Side-chain replacements in a minibinder against a bacterial nucleotidyl transferase domain

The target is a bacterial polymerase nucleotidyl transferase domain-containing protein, or possibly one domain of it: MTSALALSPKEKLTVATLLKEFVPDKEVWVFGSRAKGTAKPYSDLDLAIIGEEPLPLLVRVGLEEAFSSSLLPWKVDVLDWATTDAVFRDLIQKDHIVIQTPLENIR

The starting design is a 75-residue helical minibinder: QYGRLTQREFFYVTVEMLLRARAIGTLRAVEETKQEGRAAYEQQKGYFSPKARRMARSDLNSLLVDLDALERELQ

Here is the predicted structure of the unmutated complex.
Amino acid sequence: MTSALALSPKEKLTVATLLKEFVPDKEVWVFGSRAKGTAKPYSDLDLAIIGEEPLPLLVRVGLEEAFSSSLLPWKVDVLDWATTDAVFRDLIQKDHIVIQTPLENIR
Amino acid sequence: QYGRLTQREFFYVTVEMLLRARAIGTLRAVEETKQEGRAAYEQQKGYFSPKARRMARSDLNSLLVDLDALERELQ
């Protein structure tokens, strides 16, 4: 993980733990100010869940509520890549940081 | 029907729309909910920043996908 995200080790662990719990098989990108290096201490963490198959709304609400119930001091916004328009996808691709890759099965 | 919403509030509205449509469980409720979701987005989109508008559009699309799946289940 890069220090460009401006996240403490505890914050990184919290984010990683929740993403692994809810979307362990998905690649996840940070976009927005934290990916561009322009974040302030209170800036949102903007996450894109990468994939072509849409996430069910109830999975998304579960993840959003888990972040909201956490001790993270800022908001986490979750975007479903599969339902994101091409213009926004292009903007995100230009400035993103990968924070989760899908786990490979262990034999 | 709604006052001015933030994008996050709009997202929770889409979740409530889906849950209500599932609870009613009819093709009519599904169709009415799709129209309600579209209308809510159109009513609200001008209040959002460009980023928030794009996120809310993605939220609407997610609702429509889940409602299409419910529709197929009911047929």
């Amino acid at each position: 993980m890069t220090s460009a995200l401006a996240l403490s080790p505890k914050e990184k662990l919290t984010v990683a733990t929740l993403l692994k719990e809810f979307v362990p098989d998905k690649e996840v990108w940070v976009f927005g100010s934290r990916a561009k290096g322009t974040a302030k201490p209170y800036s949102d963490l903007d996450l894109a869940i990468i994939g072509e198959e849409p996430l069910p709304l109830l999975v998304r609400v579960g993840l959003e509520e888990a972040f909201s119930s956490s001790l993270l001091p800022w908001k986490v916004d979750v975007l479903d890549w599969a339902t994101t328009d091409a213009v926004f996808r292009d903007l995100i691709q230009k400035d993103h940081i990968v924070i989760q890759t899908p786990l490979e099965n262990i034999r | 029907q709604y006052g001015r919403l933030t994008q996050r509030e709009f997202f929770y509205v889409t979740v409530e729309m889906l849950l209500r449509a599932r609870a009613i469980g009819t093709l009519r409720a599904v169709e009415e909910t799709k129209q309600e979701g579209r209308a809510a987005y159109e009513q609200q989109k001008g209040y959002f920043s460009p980023k928030a508008r794009r996120m809310a559009r993605s939220d609407l699309n997610s609702l429509l996908v889940d409602l299409d799946a419910l529709e197929r289940e009911l047929q």

The target site includes a helix bearing hydrophobic L57, L58 and V61 beside charged R60, E64 and E65. Nearby, a target strand runs from V76 to D80, followed by T83, T84, D85, V87 and F88. The binder faces this surface with helices 1 and 3.

All structures and binding outcomes here are computed, and none has been checked by experiment. Each candidate is built from and compared with the baseline, the best design so far. Replacements are always in the binder.

1. Q: Binder R8 forms salt bridges with target E64 and D77 and bonds to the V76 backbone, while binder D59 pairs with target R60. Is predicted binding preserved, improved or reduced following R to L at position 8 and D to M at position 59? A: Reduced. L8 only grazes target S68, and M59 rests on target L57, R60 and V61. The added hydrophobic contact probably cannot repay the lost charge pairs.

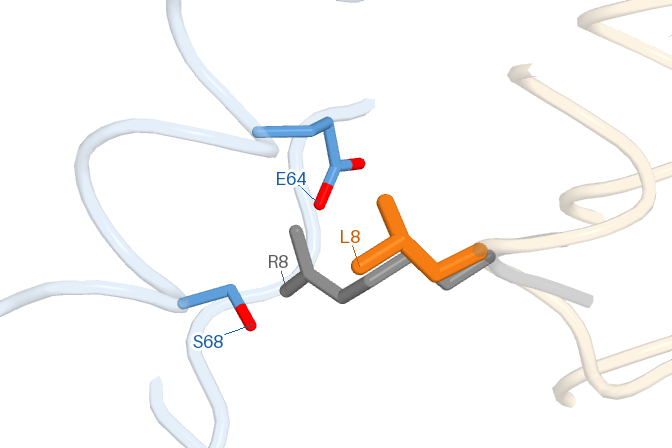
R to L at position 8 near target E64 and S68, with the old binder laid onto the new pose (old side chain gray, new orange, target blue). Dashes in these pictures mark polar contacts in a single prediction; only those that persist from model to model count as bonds in the text.

2. Q: Binder Q7 brushes target D77, and T33 in helix 2 has no stable target contact. Predict the consequence for engagement of Q to R at position 7 and T to I at position 33. A: Probably stronger engagement, and this becomes the baseline. R7 forms a salt bridge with target D77 and a hydrogen bond to the V78 backbone. These plausibly outweigh repulsion from target R60, though I33 may also contribute.

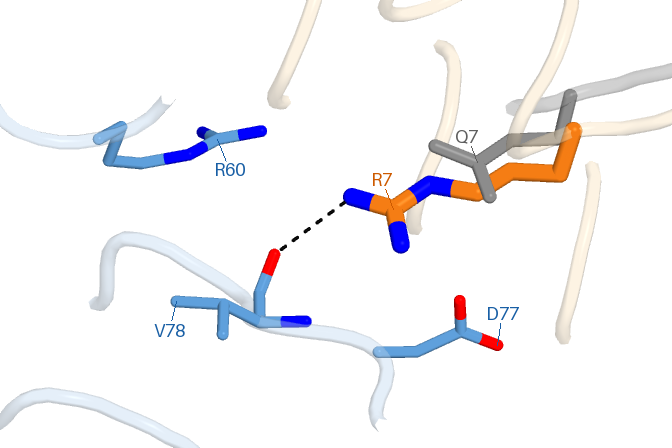
Q to R at position 7, with target R60, D77 and V78.

3. Q: Binder Y12 lies against target V61, and D59 pairs with target R60. For Y to N at position 12 and D to Y at position 59, indicate the direction of any change in binding. A: Downward: predicted binding deteriorates. N12 loses contact, Y59 leans on target R60 without balancing its charge, and binder R7 loses its backbone bond. The lost polar interactions are the likelier cost.

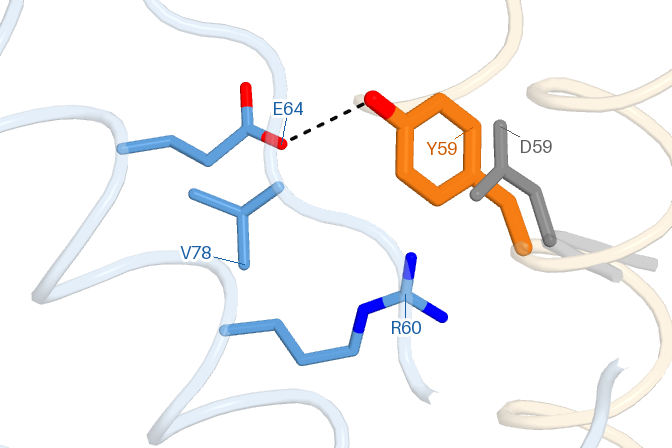
D to Y at position 59, with target R60, E64 and V78.

4. Q: Binder R7 holds target D77 and V78, and V15 touches target V61. Is predicted binding preserved, improved or reduced following R to K at position 7 and V to P at position 15? A: Greatly reduced. No reliable bound arrangement emerges, so contacts cannot be read. Proline lacks a backbone amide hydrogen and may disrupt helix 1.

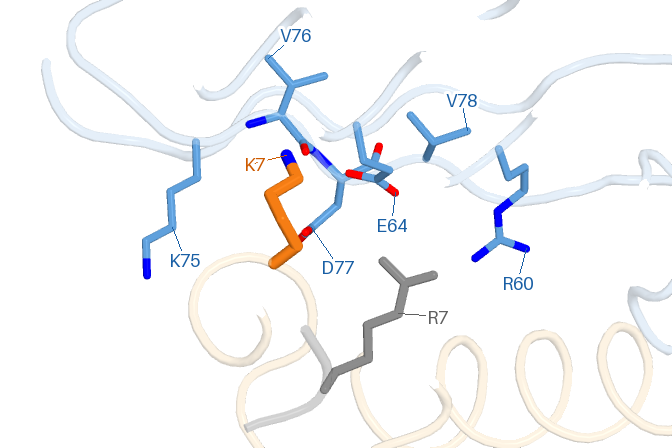
R to K at position 7, laid onto the earlier pose, with target R60, E64, D77 and V78.

5. Q: Binder R7 pairs with target D77, F11 covers target L57, R60, V61 and E64, and V65 meets target P54. Predict the consequence of R to D at position 7, F to T at position 11 and V to D at position 65. A: Probably weaker engagement. The new residues merely skim target K75, V61 and P54, respectively. Reversed charge near the acidic target strand and lost hydrophobic coverage could both matter.

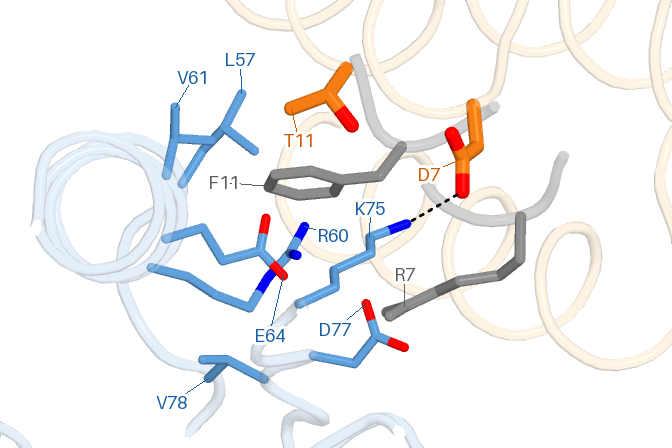
F to T at position 11 and R to D at position 7, with target L57, V61, K75 and D77.

6. Q: Binder V15 touches target V61, and D59 pairs with target R60. For V to W at position 15 and D to W at position 59, which way, if any, does binding move? A: Sharply downward in the prediction. W15 spreads over target L57, L58 and V61, but W59 scarcely reaches the target, and binder R7 loses its backbone bond. Two bulky rings may shift the interface while also costing the R60 salt bridge.

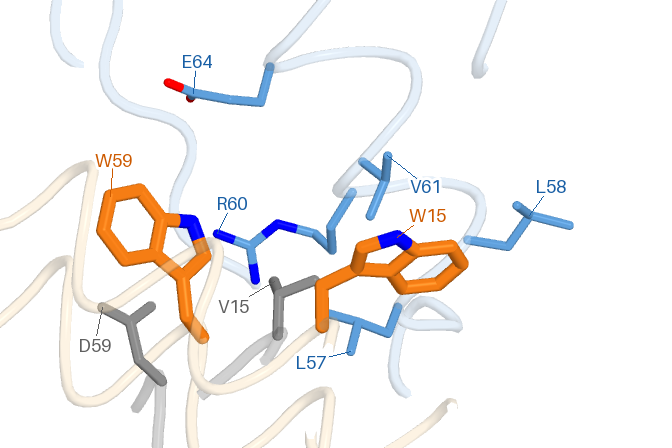
V to W at position 15 and D to W at position 59, with target L57, L58, R60 and V61.

7. Q: Neither binder M17 in helix 1 nor binder R57 in helix 3 consistently touches the target. Is predicted binding preserved, improved or reduced following M to F at position 17 and R to G at position 57? A: Improved, and both replacements join the baseline. Neither new residue has a stable target contact, so the contacts do not explain the gain.

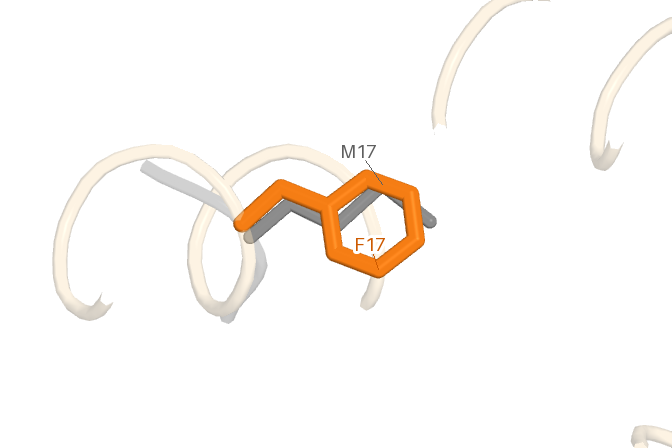
M to F at position 17, with no target residue close enough to draw.

8. Q: Binder R7 bonds to target D77 and V78, while T14 grazes target L57. Predict the consequence of R to W at position 7 and T to W at position 14. A: Probably much weaker engagement. W7 rests on target D77 with neither the salt bridge nor the backbone bond, and W14 gains no real contact. Losing arginine's polar interactions is a likely cause, although added bulk may contribute.

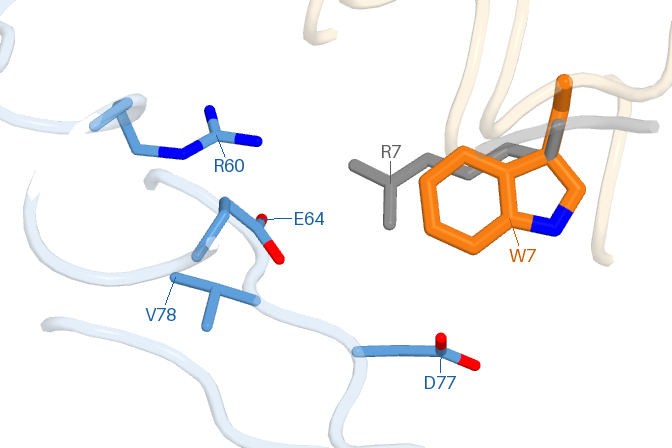
R to W at position 7, with target R60, E64, D77 and V78.

9. Q: Binder V15 and L63 sit against target V61 and L57, respectively. For V to Y at position 15 and L to Y at position 63, indicate the direction of any change. A: Downward: modelled binding deteriorates. Y15 reaches target L57 and V61, while binder Y63 and S62 lose touch with target L57. The larger rings may fit poorly around this hydrophobic patch.

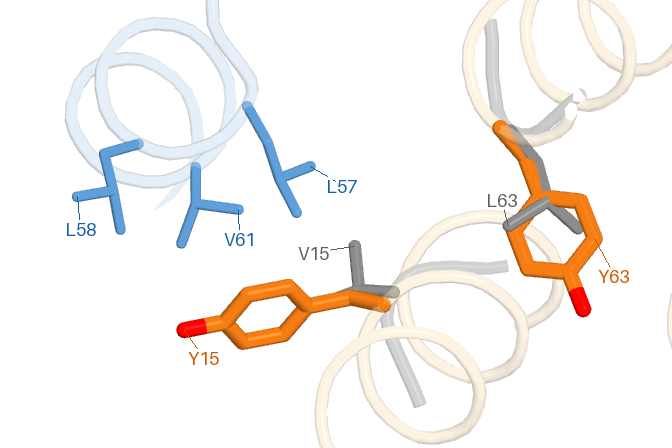
V to Y at position 15 and L to Y at position 63, with target L57, L58 and V61.

10. Q: Binder R7 engages target D77 and V78, and D59 pairs with target R60. Is predicted binding preserved, improved or reduced following R to K at position 7 and D to Y at position 59? A: Reduced. K7 keeps the salt bridge but not the backbone bond, and Y59 only rests against target R60. Lysine's more limited hydrogen bonding, the missing acid, or both may be responsible.

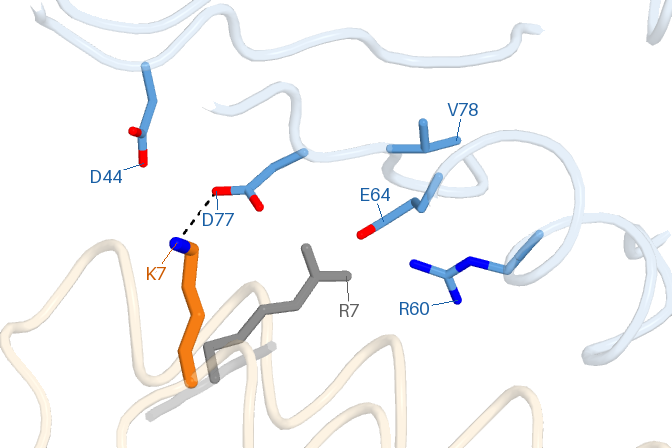
R to K at position 7, with target D44, R60, D77 and V78.

11. Q: Binder Y12 touches target V61, and D66 lies on target L57 and bonds to its backbone. Predict the consequence of Y to R at position 12 and D to E at position 66. A: Probably little change in engagement, and the baseline stays. R12 pairs with target E65, while E66 retains both L57 interactions. The new salt bridge may simply offset lost contacts.

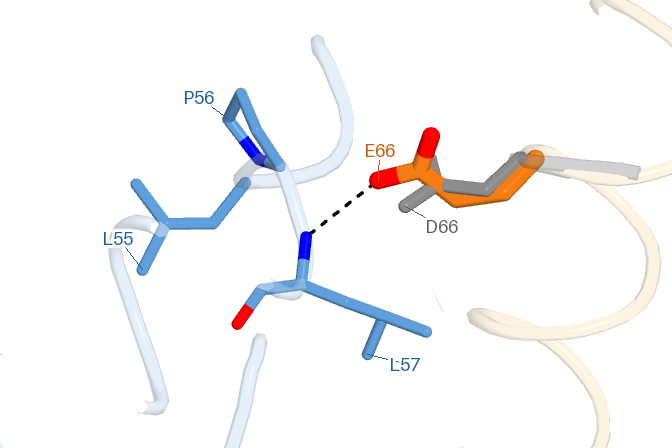
D to E at position 66, with target L55, P56 and L57.

12. Q: Binder Y12 and L63 contact target V61 and L57, respectively. For Y to D at position 12 and L to F at position 63, indicate the direction of any change. A: No clear directional change is predicted, so neither is kept. Both positions lose steady contact, and binder R7 and R8 give up their salt bridges to target D77. Binder R8 and S58 gain hydrogen bonds to target S68 and T84, which may compensate.

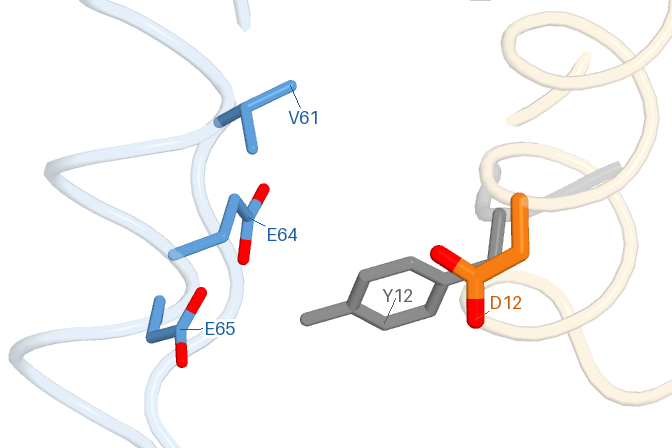
Y to D at position 12, with target V61, E64 and E65.

13. Q: Binder R8 engages target E64, V76 and D77, and F11 covers the target helix. Binder R54 pairs with target D85 and lies on V87 and F88. Is predicted binding preserved, improved or reduced following R to K at position 8, F to W at position 11 and R to Y at position 54? A: Roughly preserved, leaving the baseline unchanged. K8 pairs with target E64, W11 covers target R60 and V61, and Y54 rests on target D85, V87 and F88. Each apparently fills enough of the old role.

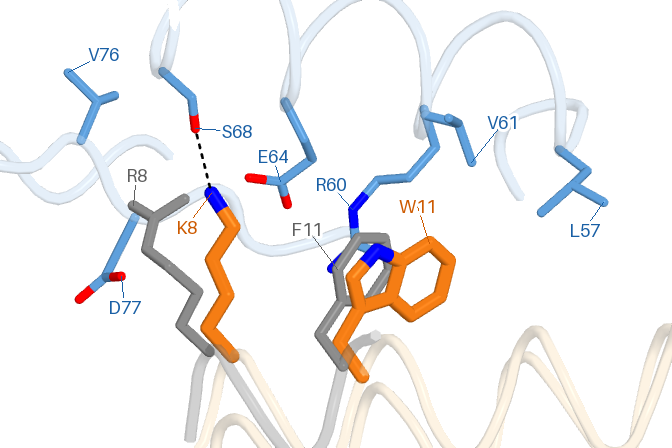
F to W at position 11 and R to K at position 8, with target R60, V61, E64 and D77.

14. Q: Binder R54 pairs with target D85, and D66 bonds to the target L57 backbone. Predict the consequence of R to E at position 54 and D to K at position 66. A: Probably far weaker engagement. The binder cannot be placed with confidence. E54 might repel target D85, and lysine cannot accept a hydrogen bond as aspartate can, so either reversal could be responsible.

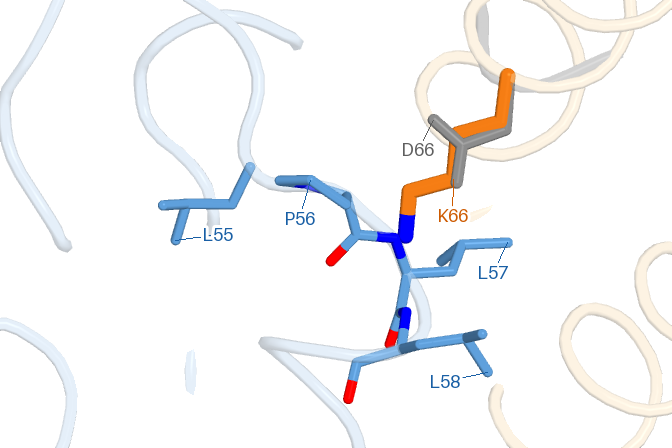
D to K at position 66, laid onto the earlier pose, with target L55, P56, L57 and L58.

15. Q: Binder Y12 touches target V61, and T14 brushes target L57. For Y to F at position 12 and T to S at position 14, which way, if any, does binding move? A: Predicted binding stays about level, and the baseline stands. F12 lies against target E65, and S14 remains marginal. Both positions seem peripheral.

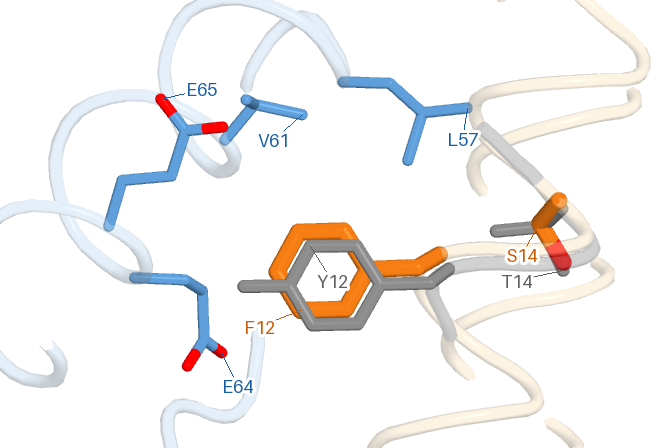
Y to F at position 12 and T to S at position 14, with target L57, V61, E64 and E65.

16. Q: Binder L18 touches target L57, while N61 rests on target T83 and bonds to its backbone. Is predicted binding preserved, improved or reduced following L to M at position 18 and N to D at position 61? A: Reduced. Both keep their packing partners, but the backbone bond disappears. Aspartate lacks asparagine's hydrogen bond donor, which may explain the decline.

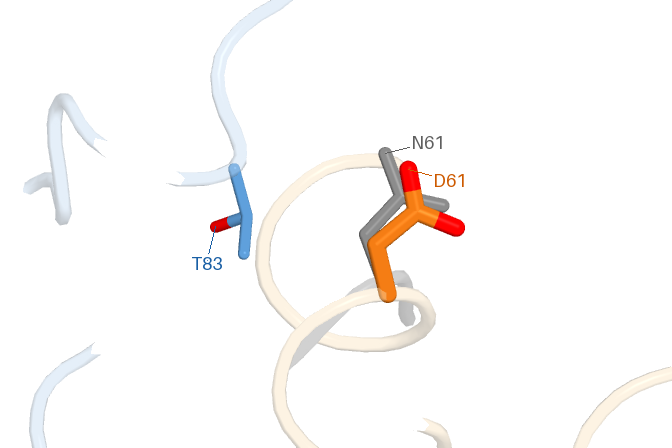
N to D at position 61, with target T83.

17. Q: Binder R54 contacts target D85, V87 and F88, whereas binder A40 and D68 have no stable target partners. Predict the consequence of A to L at position 40, R to H at position 54 and D to N at position 68. A: Probably stronger engagement, and all three enter the baseline. H54 fits against the same three residues and hydrogen-bonds to D85, while binder S58 gains a bond to target T84. A compact polar ring may suit this patch, although L40 and N68 could help without touching the target.

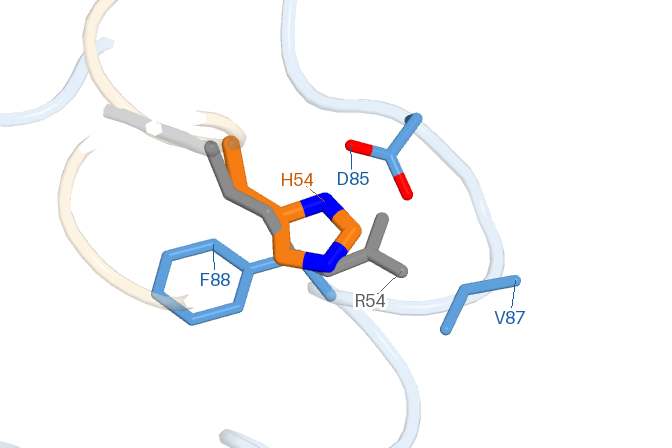
R to H at position 54, with target D85, V87 and F88.

18. Q: Binder D59 pairs with target R60, and N61 bonds to the target T83 backbone. For D to N at position 59 and N to Y at position 61, indicate the direction of any change. A: Downward: computed binding deteriorates. N59 barely reaches target L57 and R60, Y61 touches T83 without bonding, and binder R7 loses its backbone bond. Since asparagine resembles aspartate in size, charge may matter at position 59, though Y61 could share the blame.

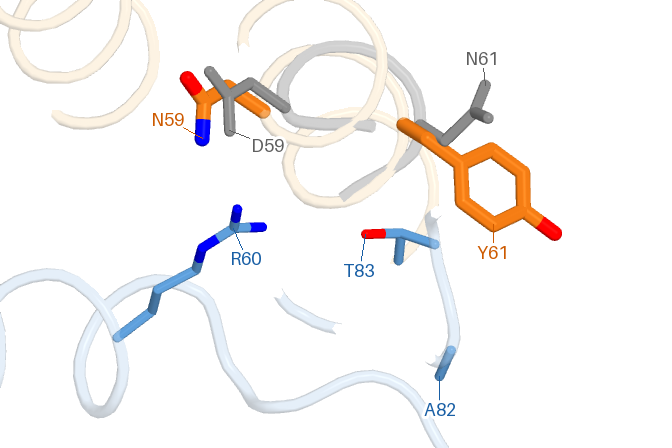
N to Y at position 61 and D to N at position 59, with target R60, A82 and T83.

19. Q: Binder F11 covers the target helix, S58 bonds to target D80, T83 and T84, and D66 bonds to the target L57 backbone. Is predicted binding preserved, improved or reduced following F to L at position 11, S to T at position 58 and D to Y at position 66? A: About preserved, so the baseline remains. L11 retains target R60 and E64, T58 still bonds to target T83 and T84, and Y66 bonds to the target L55 backbone. Gains and losses appear to balance.

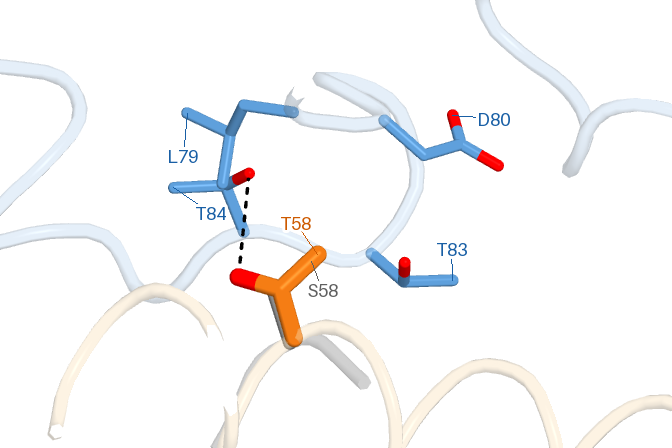
S to T at position 58, with target L79, D80, T83 and T84.

The best design overall is candidate 17, which is predicted to bind far better than the start and has a confidently modelled interface. It carries R7 and I33 from candidate 2, F17 and G57 from candidate 7, and its own L40, H54 and N68.

Its sequence is: QYGRLTRREFFYVTVEFLLRARAIGTLRAVEEIKQEGRALYEQQKGYFSPKARHMAGSDLNSLLVDLNALERELQ

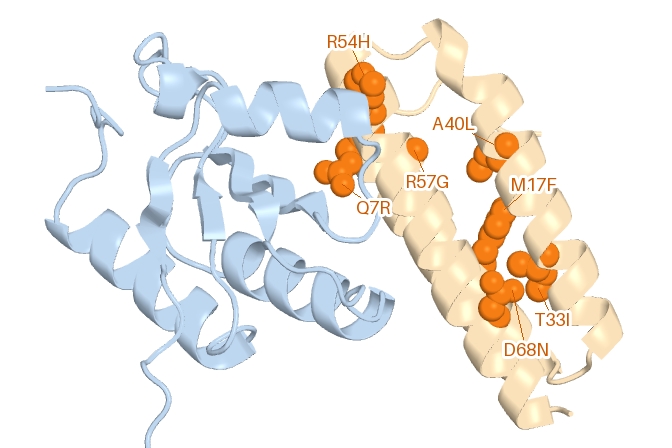
The final complex, with the target pale blue, the binder pale orange and side chains that differ from the start as orange spheres.

Because every candidate combines replacements, the preferences of individual positions are inferences. On binder helix 1, the predictions favor arginine at position 7 to reach target D77 and the V78 backbone, and a positive residue at position 8 near the target's acids. They also favor a sizeable hydrophobic residue at position 11 and compact valine at position 15, which with binder L18 cover target L57 and V61. Position 12 tolerates varied chemistry.

On helix 3, the predictions favor aspartate at position 59 opposite target R60, since every candidate replacing it fares worse. They also favor histidine at position 54 against target D85, V87 and F88, a small hydroxyl side chain at position 58 for target T83 and T84, asparagine at position 61, and a residue at position 66 that can bond to the target backbone around L57.

The predictions argue against proline or large rings at position 15, reversing the starting charges at positions 54 and 66 together, and trading the polar interactions at positions 7, 8, 59 and 61 for hydrophobic bulk.